# Designing a minibinder against a DUF4166 protein

The target is a DUF4166 domain-containing protein from an Alphaproteobacteria bacterium.

Target sequence: MRLEPAIRERFEHDPQEGEVVAYRGTMHMVRRSKAGWLFAQLTRIIGNPLTPYAGTDVPMDVELTKRRGRSGVYWKRVYYYAGRRPFTVVSVKKESKSGEMLECVGGGFGMVLNVTEENAALHFRSRSFFWQLGRLRVRLPRWLAPGETHVVHEDIGEGNFLFRLSMVHDQLGETFFQEGVFRQVGTARPKDSAPA

Starting binder: DDDDDIVVDVDDLSPAVKRRYRRAFLRVVRRFADDDDDDDDDDDDDDDDDDDVVLELVRIYMLGGAEAAANSGEISPSEYFRLMRRALRRAR

Predicted complex (target, then binder):
Amino acid sequence: MRLEPAIRERFEHDPQEGEVVAYRGTMHMVRRSKAGWLFAQLTRIIGNPLTPYAGTDVPMDVELTKRRGRSGVYWKRVYYYAGRRPFTVVSVKKESKSGEMLECVGGGFGMVLNVTEENAALHFRSRSFFWQLGRLRVRLPRWLAPGETHVVHEDIGEGNFLFRLSMVHDQLGETFFQEGVFRQVGTARPKDSAPA
Amino acid sequence: DDDDDIVVDVDDLSPAVKRRYRRAFLRVVRRFADDDDDDDDDDDDDDDDDDDVVLELVRIYMLGGAEAAANSGEISPSEYFRLMRRALRRAR
Repeated sequence: MRLEPAIRERFEHDPQEGEVVAYRGTMHMVRRSKAGWLFAQLTRIIGNPLTPYAGTDVPMDVELTKRRGRSGVYWKRVYYYAGRRPFTVVSVKKESKSGEMLECVGGGFGMVLNVTEENAALHFRSRSFFWQLGRLRVRLPRWLAPGETHVVHEDIGEGNFLFRLSMVHDQLGETFFQEGVFRQVGTARPKDSAPA
Repeated sequence: DDDDDIVVDVDDLSPAVKRRYRRAFLRVVRRFADDDDDDDDDDDDDDDDDDDVVLELVRIYMLGGAEAAANSGEISPSEYFRLMRRALRRAR
């Protein structure tokens, strides 16, 4: 499957060491079920991959970086909920030695993603879930994860793209849904990653 | 590296064990998710602590992983808990 040129250009612009690729946007919807809240709290204990909060028109900053001595691209997402301190989610998107696309969070949780292009959009769909503990990888059954995950990045013209995320659990239904519009606001000039 | 990873799978546990863990997990989550309307299964509502629910779920994850590790024969439960403790210390 070949990505459309506009999508390929945007998604092939990975940061170099010391470089920050920045996006800014507004999540017009951030929703989670009560079960989703529990999964978010569970992951806060072992990592911080999911926001436990909900809201409409939530401003969001996204920064992509590469860290020295670490594989993959770090995705820092900052949600600016009204009346709250900013909530930060960090994950790492990387390729395994066998060529699998992985999304990894703190505490060792992760998922294997299938990436496809459909109708001028890039789709990430979960294939499996795991908990990595050093050299031990524990594959998790579907019912132990927040839900089958589907992320869409769709080019909507004028330098903007739509982001959509859904997680749907076989037994618990939709646990998370988020949607917003973003644009790239720059590739920040190289600066050494701040010490500490 | 990938070659050195020990892979265990919770789905490789016996059907009875998997049903037990799944039932325990879903019972906890559904009770929490459903308590908006009807909370008449227990007269001690004051004991509904969201932190307690989260810790119970963490325990299910830990025990499910330890059981899978023991079932695989590749790693002992004590080694599993040591690796888990190290990973959680780093996660912050």

All structures here come from modelling, and all effects on binding are predicted from them rather than measured.

## Asp1Trp, Phe25Leu, Phe32Tyr

Problem: In the binder, Asp1 has no steady partner, Phe25 meets target Phe39, Trp143 and Leu144, and Phe32 meets target Lys34, Trp37 and Leu38. What do these mutations do?

Solution: The candidate is a far poorer predicted binder, with no reliable placement. Either phenylalanine replacement could disturb hydrophobic packing.

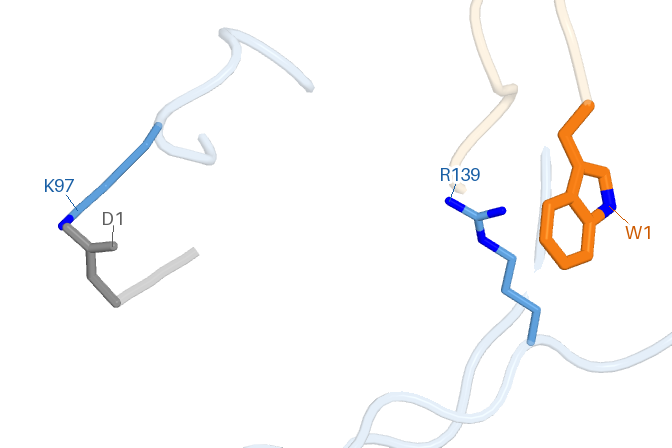
Asp1Trp overlaid on the earlier pose near target Lys97 and Arg139, with old side chains gray, new ones orange and target residues blue. Only one of the repeated predictions is pictured each time, with dashes for its possible hydrogen bonds; some don't hold up in repeat predictions, and the text doesn't count them.

## Asp4Gly, Asp5Gly, Phe32Trp

Problem: Binder Asp4 grazes target Arg135, Asp5 rests against it, and Phe32 lies along the target's Lys34–Leu38 helix. How do glycines and a larger ring fare?

Solution: Predicted affinity is much lower, and the pose is uncertain. Glycine may loosen the loop, or tryptophan may crowd the helix.

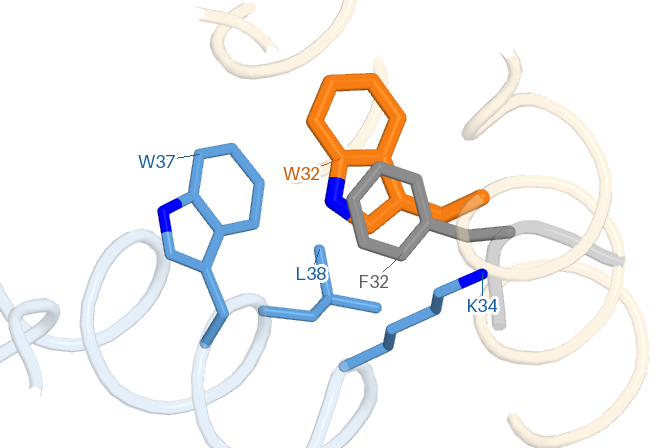
Phe32Trp with target Lys34, Trp37 and Leu38.

## Val54Ile, Val58Leu

Problem: Binder Val54 touches target Gln41 and Ile45, while Val58 touches target Leu42. What happens when both grow?

Solution: The pair is predicted to strengthen binding, making this the current lead. Ile54 adds target Trp37 and Leu42, and Leu58 keeps Leu42. The extra carbons probably fill space along this hydrophobic helix.

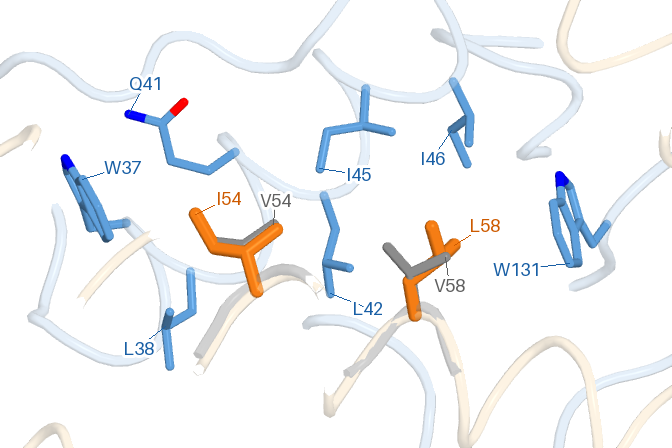
Val54Ile and Val58Leu with target Trp37, Gln41, Leu42 and Ile45.

## Val7Ile, Phe32Val, Leu83Glu

Problem: Binder Val7 brushes target Arg137, Phe32 covers target Lys34, Trp37 and Leu38, and Leu83 meets target Leu133. How does this combination compare?

Solution: The calculation favors it, and it becomes the current lead. Ile7 lies against target Arg139, while Val32 and Glu83 keep their predecessors' partners. Binder Leu57 also reaches target Phe39. A smaller residue 32 may let the helices settle together, though no mutation is isolated.

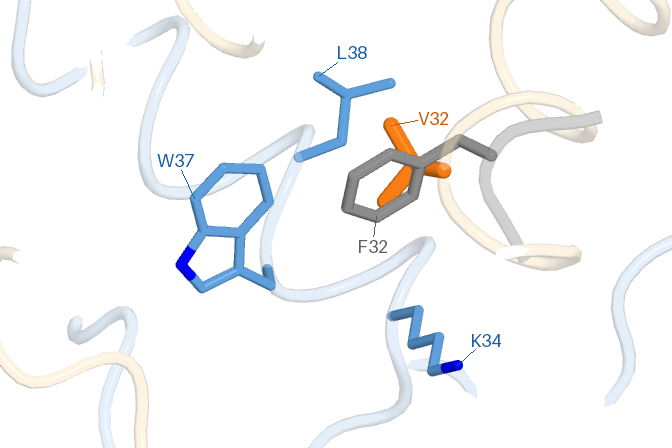
Phe32Val with target Lys34, Trp37 and Leu38.

## Leu26Met, Gly65Thr, Ala87Gln

Problem: Binder Leu26 touches target Gln171 and Leu172, Gly65 skims target Val138, and Ala87 meets target Leu133. Does longer reach matter?

Solution: Predicted affinity is essentially unchanged, so the current lead stays. Thr65 engages target Trp131 and Val138, and Gln87 adds target Gly107. Losses at target Phe39, Leu42 and Pro141 may offset these gains.

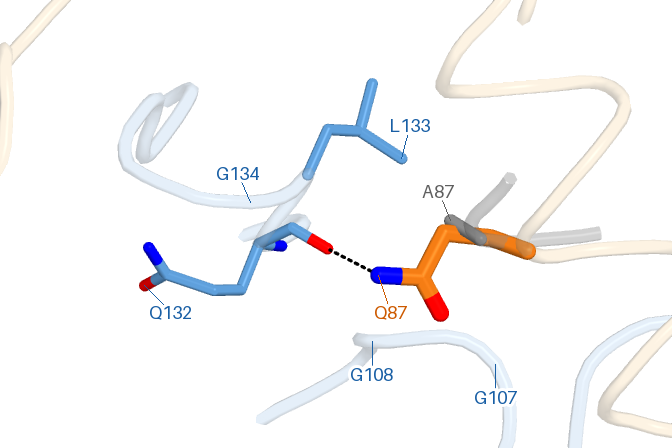
Ala87Gln with target Gly107, Gln132 and Leu133.

## Phe25Pro, Asp41Val, Glu83Lys

Problem: Binder Phe25 sits among target Phe39, Trp143 and Leu144, Asp41 lacks a steady partner, and Glu83 touches target Leu133. What follows from changing them?

Solution: The calculation strongly disfavors this candidate and finds no dependable pose. Proline is a plausible cause, since it removes the ring and tends to break helices.

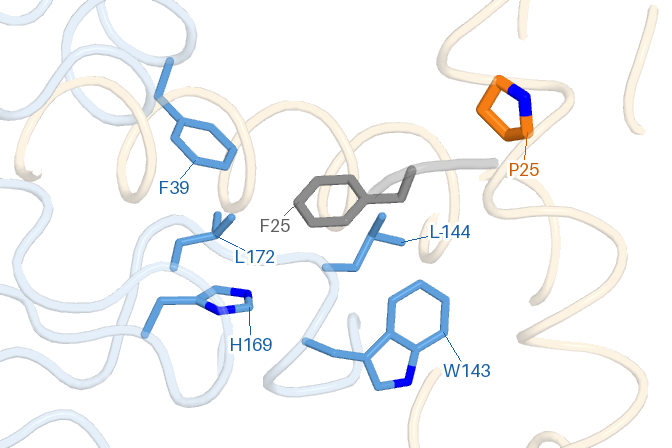
Phe25Pro overlaid on the earlier pose near target Phe39, Trp143 and Leu144.

## Ile6Phe, Phe25Thr, Asp42Ile

Problem: Binder Ile6 pairs with a target strand and touches its Leu136, Phe25 contacts target Phe39, Trp143 and Leu144, and Asp42 grazes target Tyr53 and Arg84. How does this set fare?

Solution: Predicted affinity is far lower. Phe6 keeps its backbone hydrogen bonds but trades target Leu136 for Arg135, and Thr25 loses target Phe39. Ile42 reaches target Trp37, which apparently cannot repay the lost hydrophobic packing.

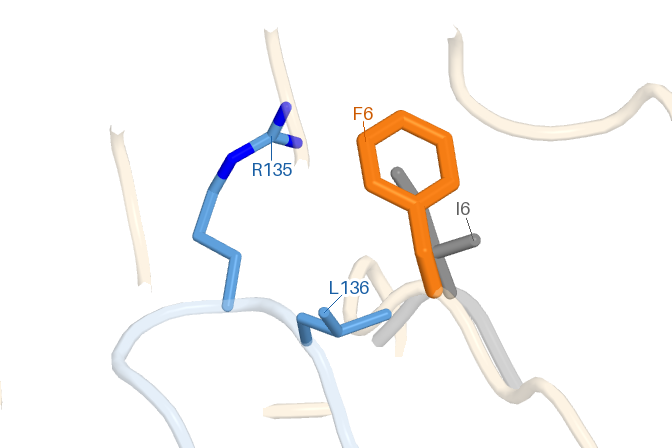
Ile6Phe with target Arg135 and Leu136.

## Val8Thr, Asp11Ser

Problem: Binder Val8 touches target Leu136 and Val138, and its backbone hydrogen-bonds to Arg137 and Arg139. Binder Asp11 rests on target Pro141. What do hydroxyl side chains do here?

Solution: They are predicted to weaken binding greatly, leaving the pose unresolved. Threonine has valine's shape, so its polarity may be the difficulty, although Ser11 could contribute.

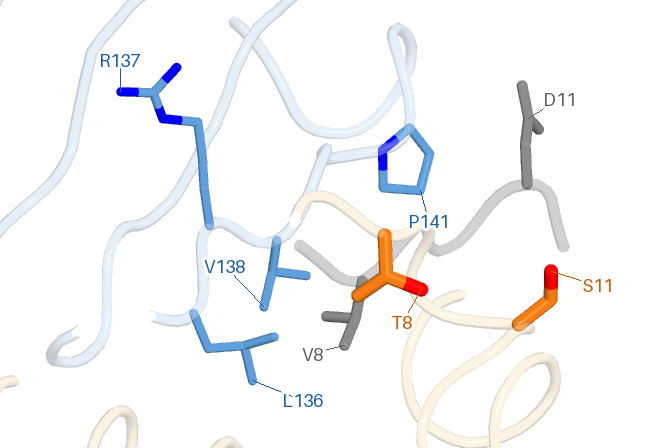
Val8Thr and Asp11Ser with target Leu136, Val138 and Pro141.

## Asp2Leu, Val8Tyr, Glu79Leu

Problem: Binder Asp2 meets target Lys97, Val8 lies against target Leu136 and Val138, and Glu79 has no lasting contact. What do leucines and a tyrosine bring?

Solution: This is a much poorer predicted binder, without a trustworthy pose. Together with the threonine candidate, it suggests that position 8 needs something both compact and nonpolar.

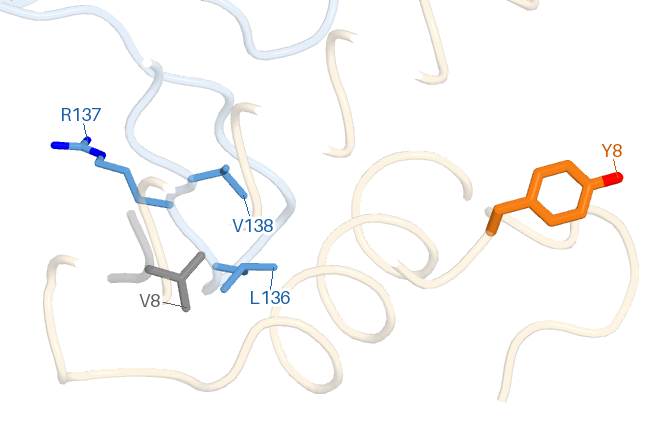
Val8Tyr overlaid on the earlier pose near target Leu136, Arg137 and Val138.

## Asp50Glu, Leu57Val, Ile75Val

Problem: Binder Asp50 touches target Trp37, Leu57 spans target Leu38, Phe39 and Leu42, and Ile75 meets target Leu136. Do conservative mutations register?

Solution: Predicted affinity is lower. Glu50 and Val75 keep the same partners, but Val57 retains only target Leu42, probably because it is too short to span the patch.

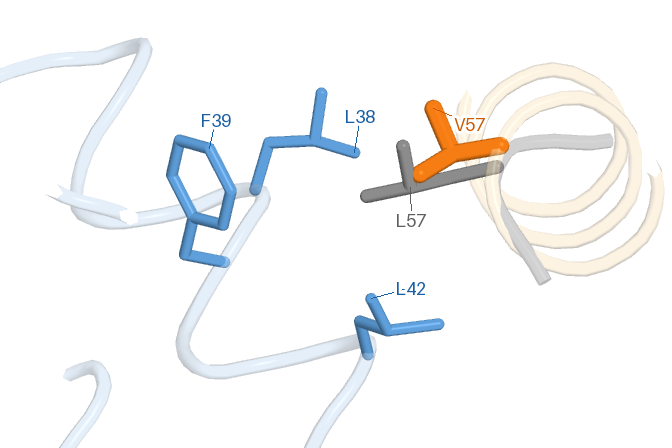
Leu57Val with target Leu38, Phe39 and Leu42.

## Ile7Asp, Arg22Leu, Asp36Trp

Problem: Binder Ile7 rests on target Arg139, Arg22 meets target Trp143 and Gln171, and Asp36 brushes target Lys34. What comes of rearranging the charges?

Solution: The candidate is heavily disfavored by the calculation, with no settled pose. Aspartate might attract the arginine but suits strands poorly. The cause remains unclear.

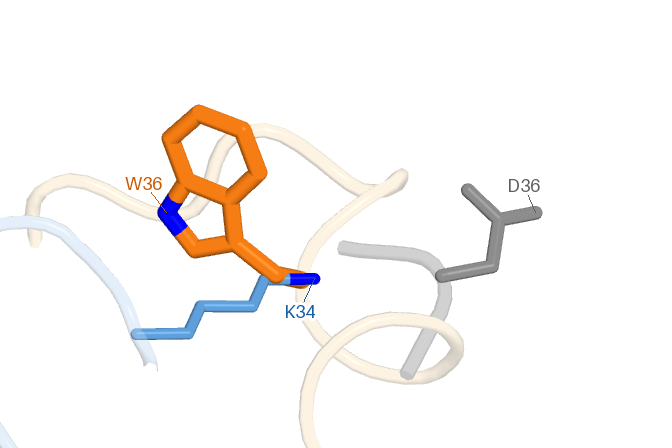
Asp36Trp overlaid on the earlier pose near target Lys34.

## Asp11Trp, Tyr21Asp, Tyr61Trp

Problem: Binder Asp11 touches target Pro141, and Tyr21 skims target Trp143. Binder Tyr61 contacts target Leu42, Phe109, Trp131, Leu140 and Leu144, and hydrogen-bonds to the Leu144 backbone. How does redistributing the rings work out?

Solution: These mutations are predicted to weaken binding sharply. Trp11 adds target Leu144, but Trp61, despite reaching target Ile45, loses Leu42, Trp131, Leu140 and the hydrogen bond. Binder Val10 also loses its strand pairing. Tryptophan probably fits the tyrosine's pocket poorly.

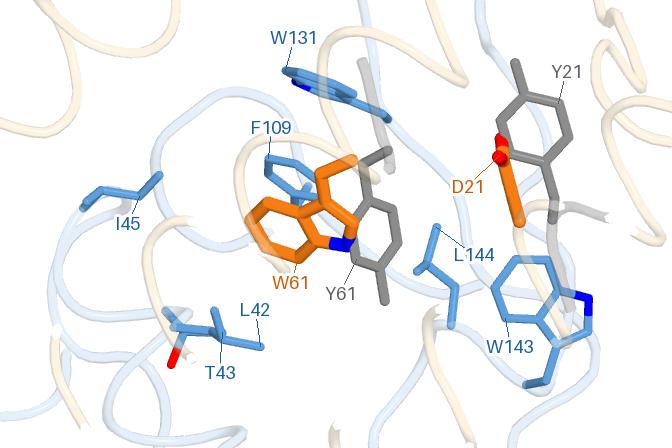
Tyr61Trp and Tyr21Asp with target Leu42, Phe109, Trp131, Trp143 and Leu144.

## Asp43Val, Gly65Thr

Problem: Binder Asp43 has no steady partner, and Gly65 only skims target Val138. What do branched side chains change?

Solution: Predicted binding holds about level, and the current lead remains. Val43 reaches target Trp37, and Thr65 meets target Trp131 and Val138. Contacts with target Phe39, Leu140 and Pro141 disappear, perhaps cancelling the benefit.

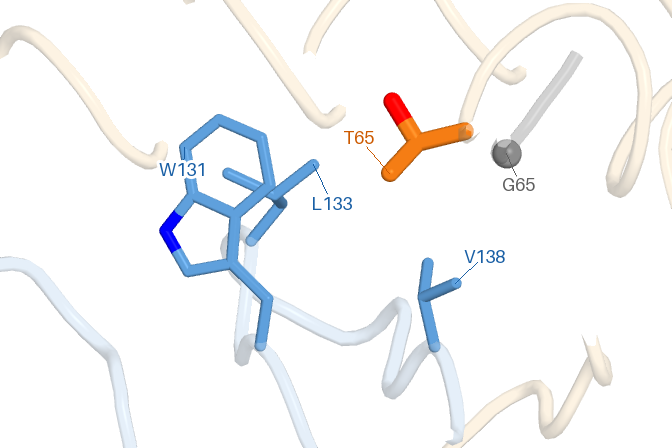
Gly65Thr with target Trp131, Leu133 and Val138.

## Asp35Met, Asp40Leu, Asp43Val

Problem: Binder Asp35 hydrogen-bonds through its backbone to target Lys34, while Asp40 and Asp43 have no lasting contacts. What if all become hydrophobic?

Solution: The result is a better predicted binder and becomes the current lead. Met35 keeps the hydrogen bond, Leu40 lies against target Lys34 and Trp37 with a backbone hydrogen bond to the latter, and Val43 joins it on Trp37. Binder Asp41 gains a salt bridge to target Arg32. Covering the tryptophan probably helps, although Val43 brought no net gain when paired with Thr65.

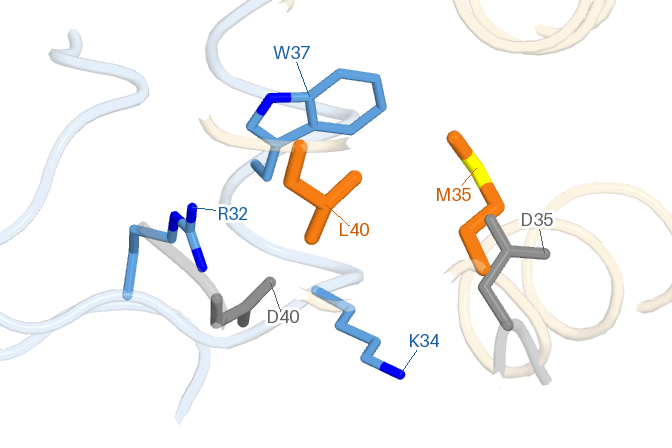
Asp40Leu and Asp35Met with target Arg32, Lys34 and Trp37, the old binder overlaid on the new pose.

## Leu26Met, Tyr61Ala, Ala87Gln

Problem: Binder Leu26 brushes target Gln171, Tyr61 occupies the pocket between target Leu42, Trp131 and Leu144, and Ala87 skims target Gly107 and Leu133. How does this combination fare?

Solution: Predicted affinity is far lower, and no convincing pose emerges. Met26 and Gln87 were tolerated earlier, which points to the loss of tyrosine.

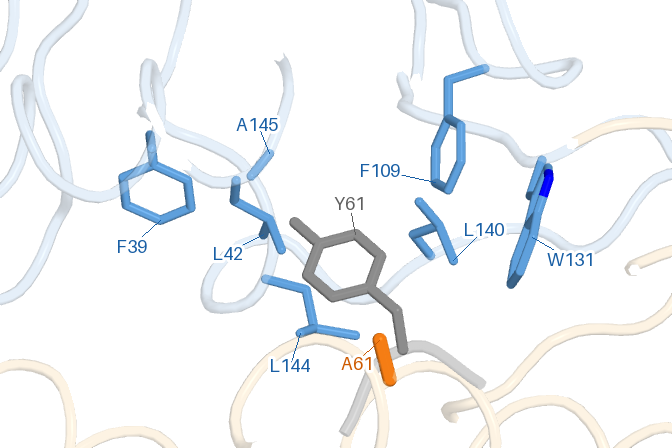
Tyr61Ala with target Leu42, Phe109, Trp131 and Leu144.

## Ala33Ile, Gly64Leu, Ala87Gln

Problem: Binder Ala33 makes a backbone hydrogen bond to target Lys34, Gly64 has no steady partner, and Ala87 grazes target Gly107 and Leu133. What does added bulk do?

Solution: The calculation shows no clear preference, so the current lead stands. Ile33 keeps the bond, Leu64 reaches target Trp143, and Gln87 settles against target Gly107 and Leu133. Contacts lost at target Trp37, Leu38 and Pro141 may balance these.

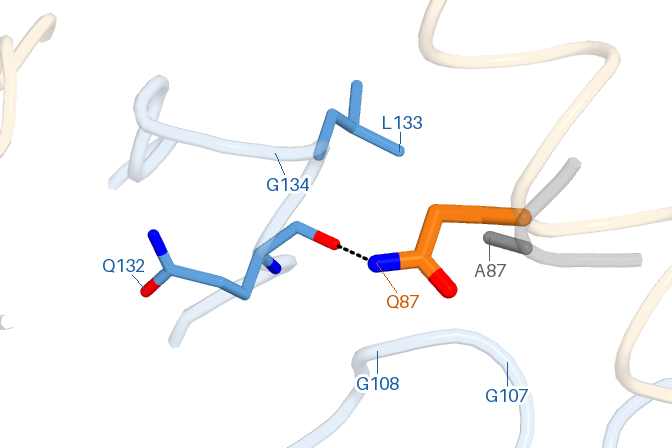
Ala87Gln with target Gly107, Gln132 and Leu133.

## Asp11Glu, Leu57Ala, Tyr61Ala

Problem: Binder Asp11 touches target Pro141, Leu57 covers target Leu38, Phe39 and Leu42, and Tyr61 fills the neighboring pocket. What is the effect of glutamate and two alanines?

Solution: The candidate is a far poorer predicted binder whose placement is uncertain. Trimming adjacent helical turns probably hollows out the hydrophobic interface.

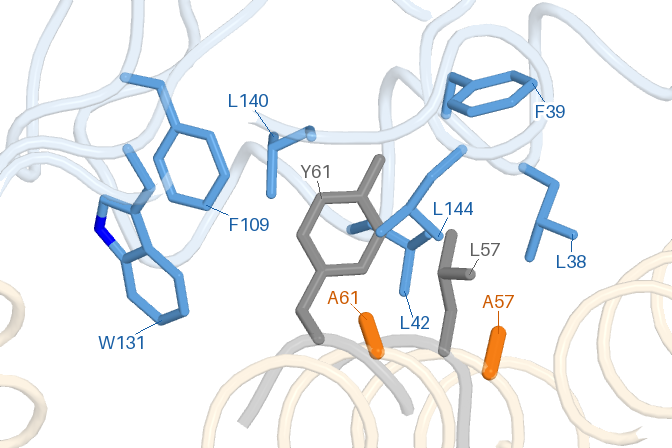
Tyr61Ala and Leu57Ala with target Leu38, Phe39, Leu42 and Trp131.

## Tyr61Ala, Ser78Ala, Ala87Gln

Problem: Binder Tyr61 reaches from target Leu42 to Leu144, Ser78 has no regular contact, and Ala87 brushes target Leu133. What happens with Leu57 retained?

Solution: The calculation strongly disfavors this set, again without a reliable pose. Gln87 is tolerated elsewhere and position 78 lacked a partner, so the missing tyrosine is the likeliest cause.

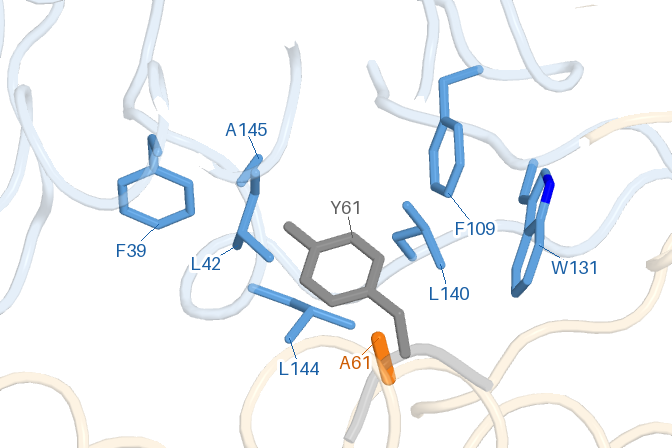
Tyr61Ala with target Phe109, Trp131, Leu140 and Leu144.

## What this target wants

The best design carries Val7Ile, Phe32Val, Asp35Met, Asp40Leu, Asp43Val, Val54Ile, Val58Leu and Leu83Glu. Its predicted affinity is far higher than the starting binder's, and its interface is modelled with confidence.

Final binder: DDDDDIIVDVDDLSPAVKRRYRRAFLRVVRRVADMDDDDLDDVDDDDDDDDDVILELLRIYMLGGAEAAANSGEISPSEYFREMRRALRRAR

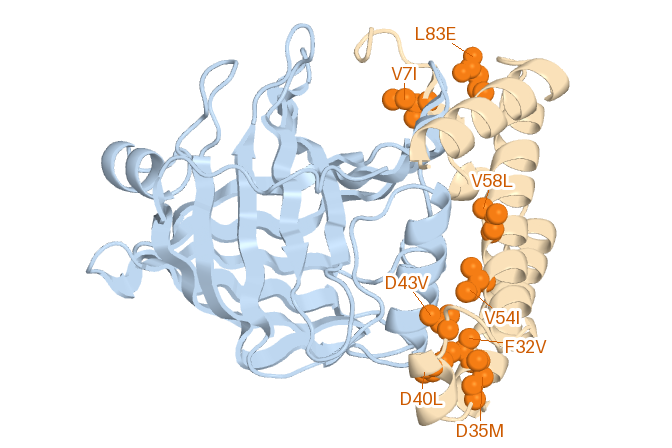
The final complex, with the target pale blue, the binder pale orange and mutated side chains as orange spheres.

The predictions favor keeping binder Tyr61, whose ring fills a hydrophobic pocket while its hydroxyl can reach the target Leu144 backbone, and Phe25, against target Phe39, Trp143 and Leu144. They also favor a binder strand paired with target Arg135 through Arg139, with compact, nonpolar Ile6 and Val8 facing target Leu136 and Val138.

Along the target helix from Lys34 to Ile45, they favor aliphatic side chains: binder Ile54, Leu57 and Leu58, a small Val32, and Leu40 and Val43 over target Trp37. These preferences are inferred from mutations made in groups.

Candidates that replace Phe25 or Tyr61, shorten Leu57, enlarge the ring at 32, or make position 8 polar or bulky are all disfavored. Extra contacts from binder positions 64, 65 and 87 bring no net predicted gain in the combinations tried.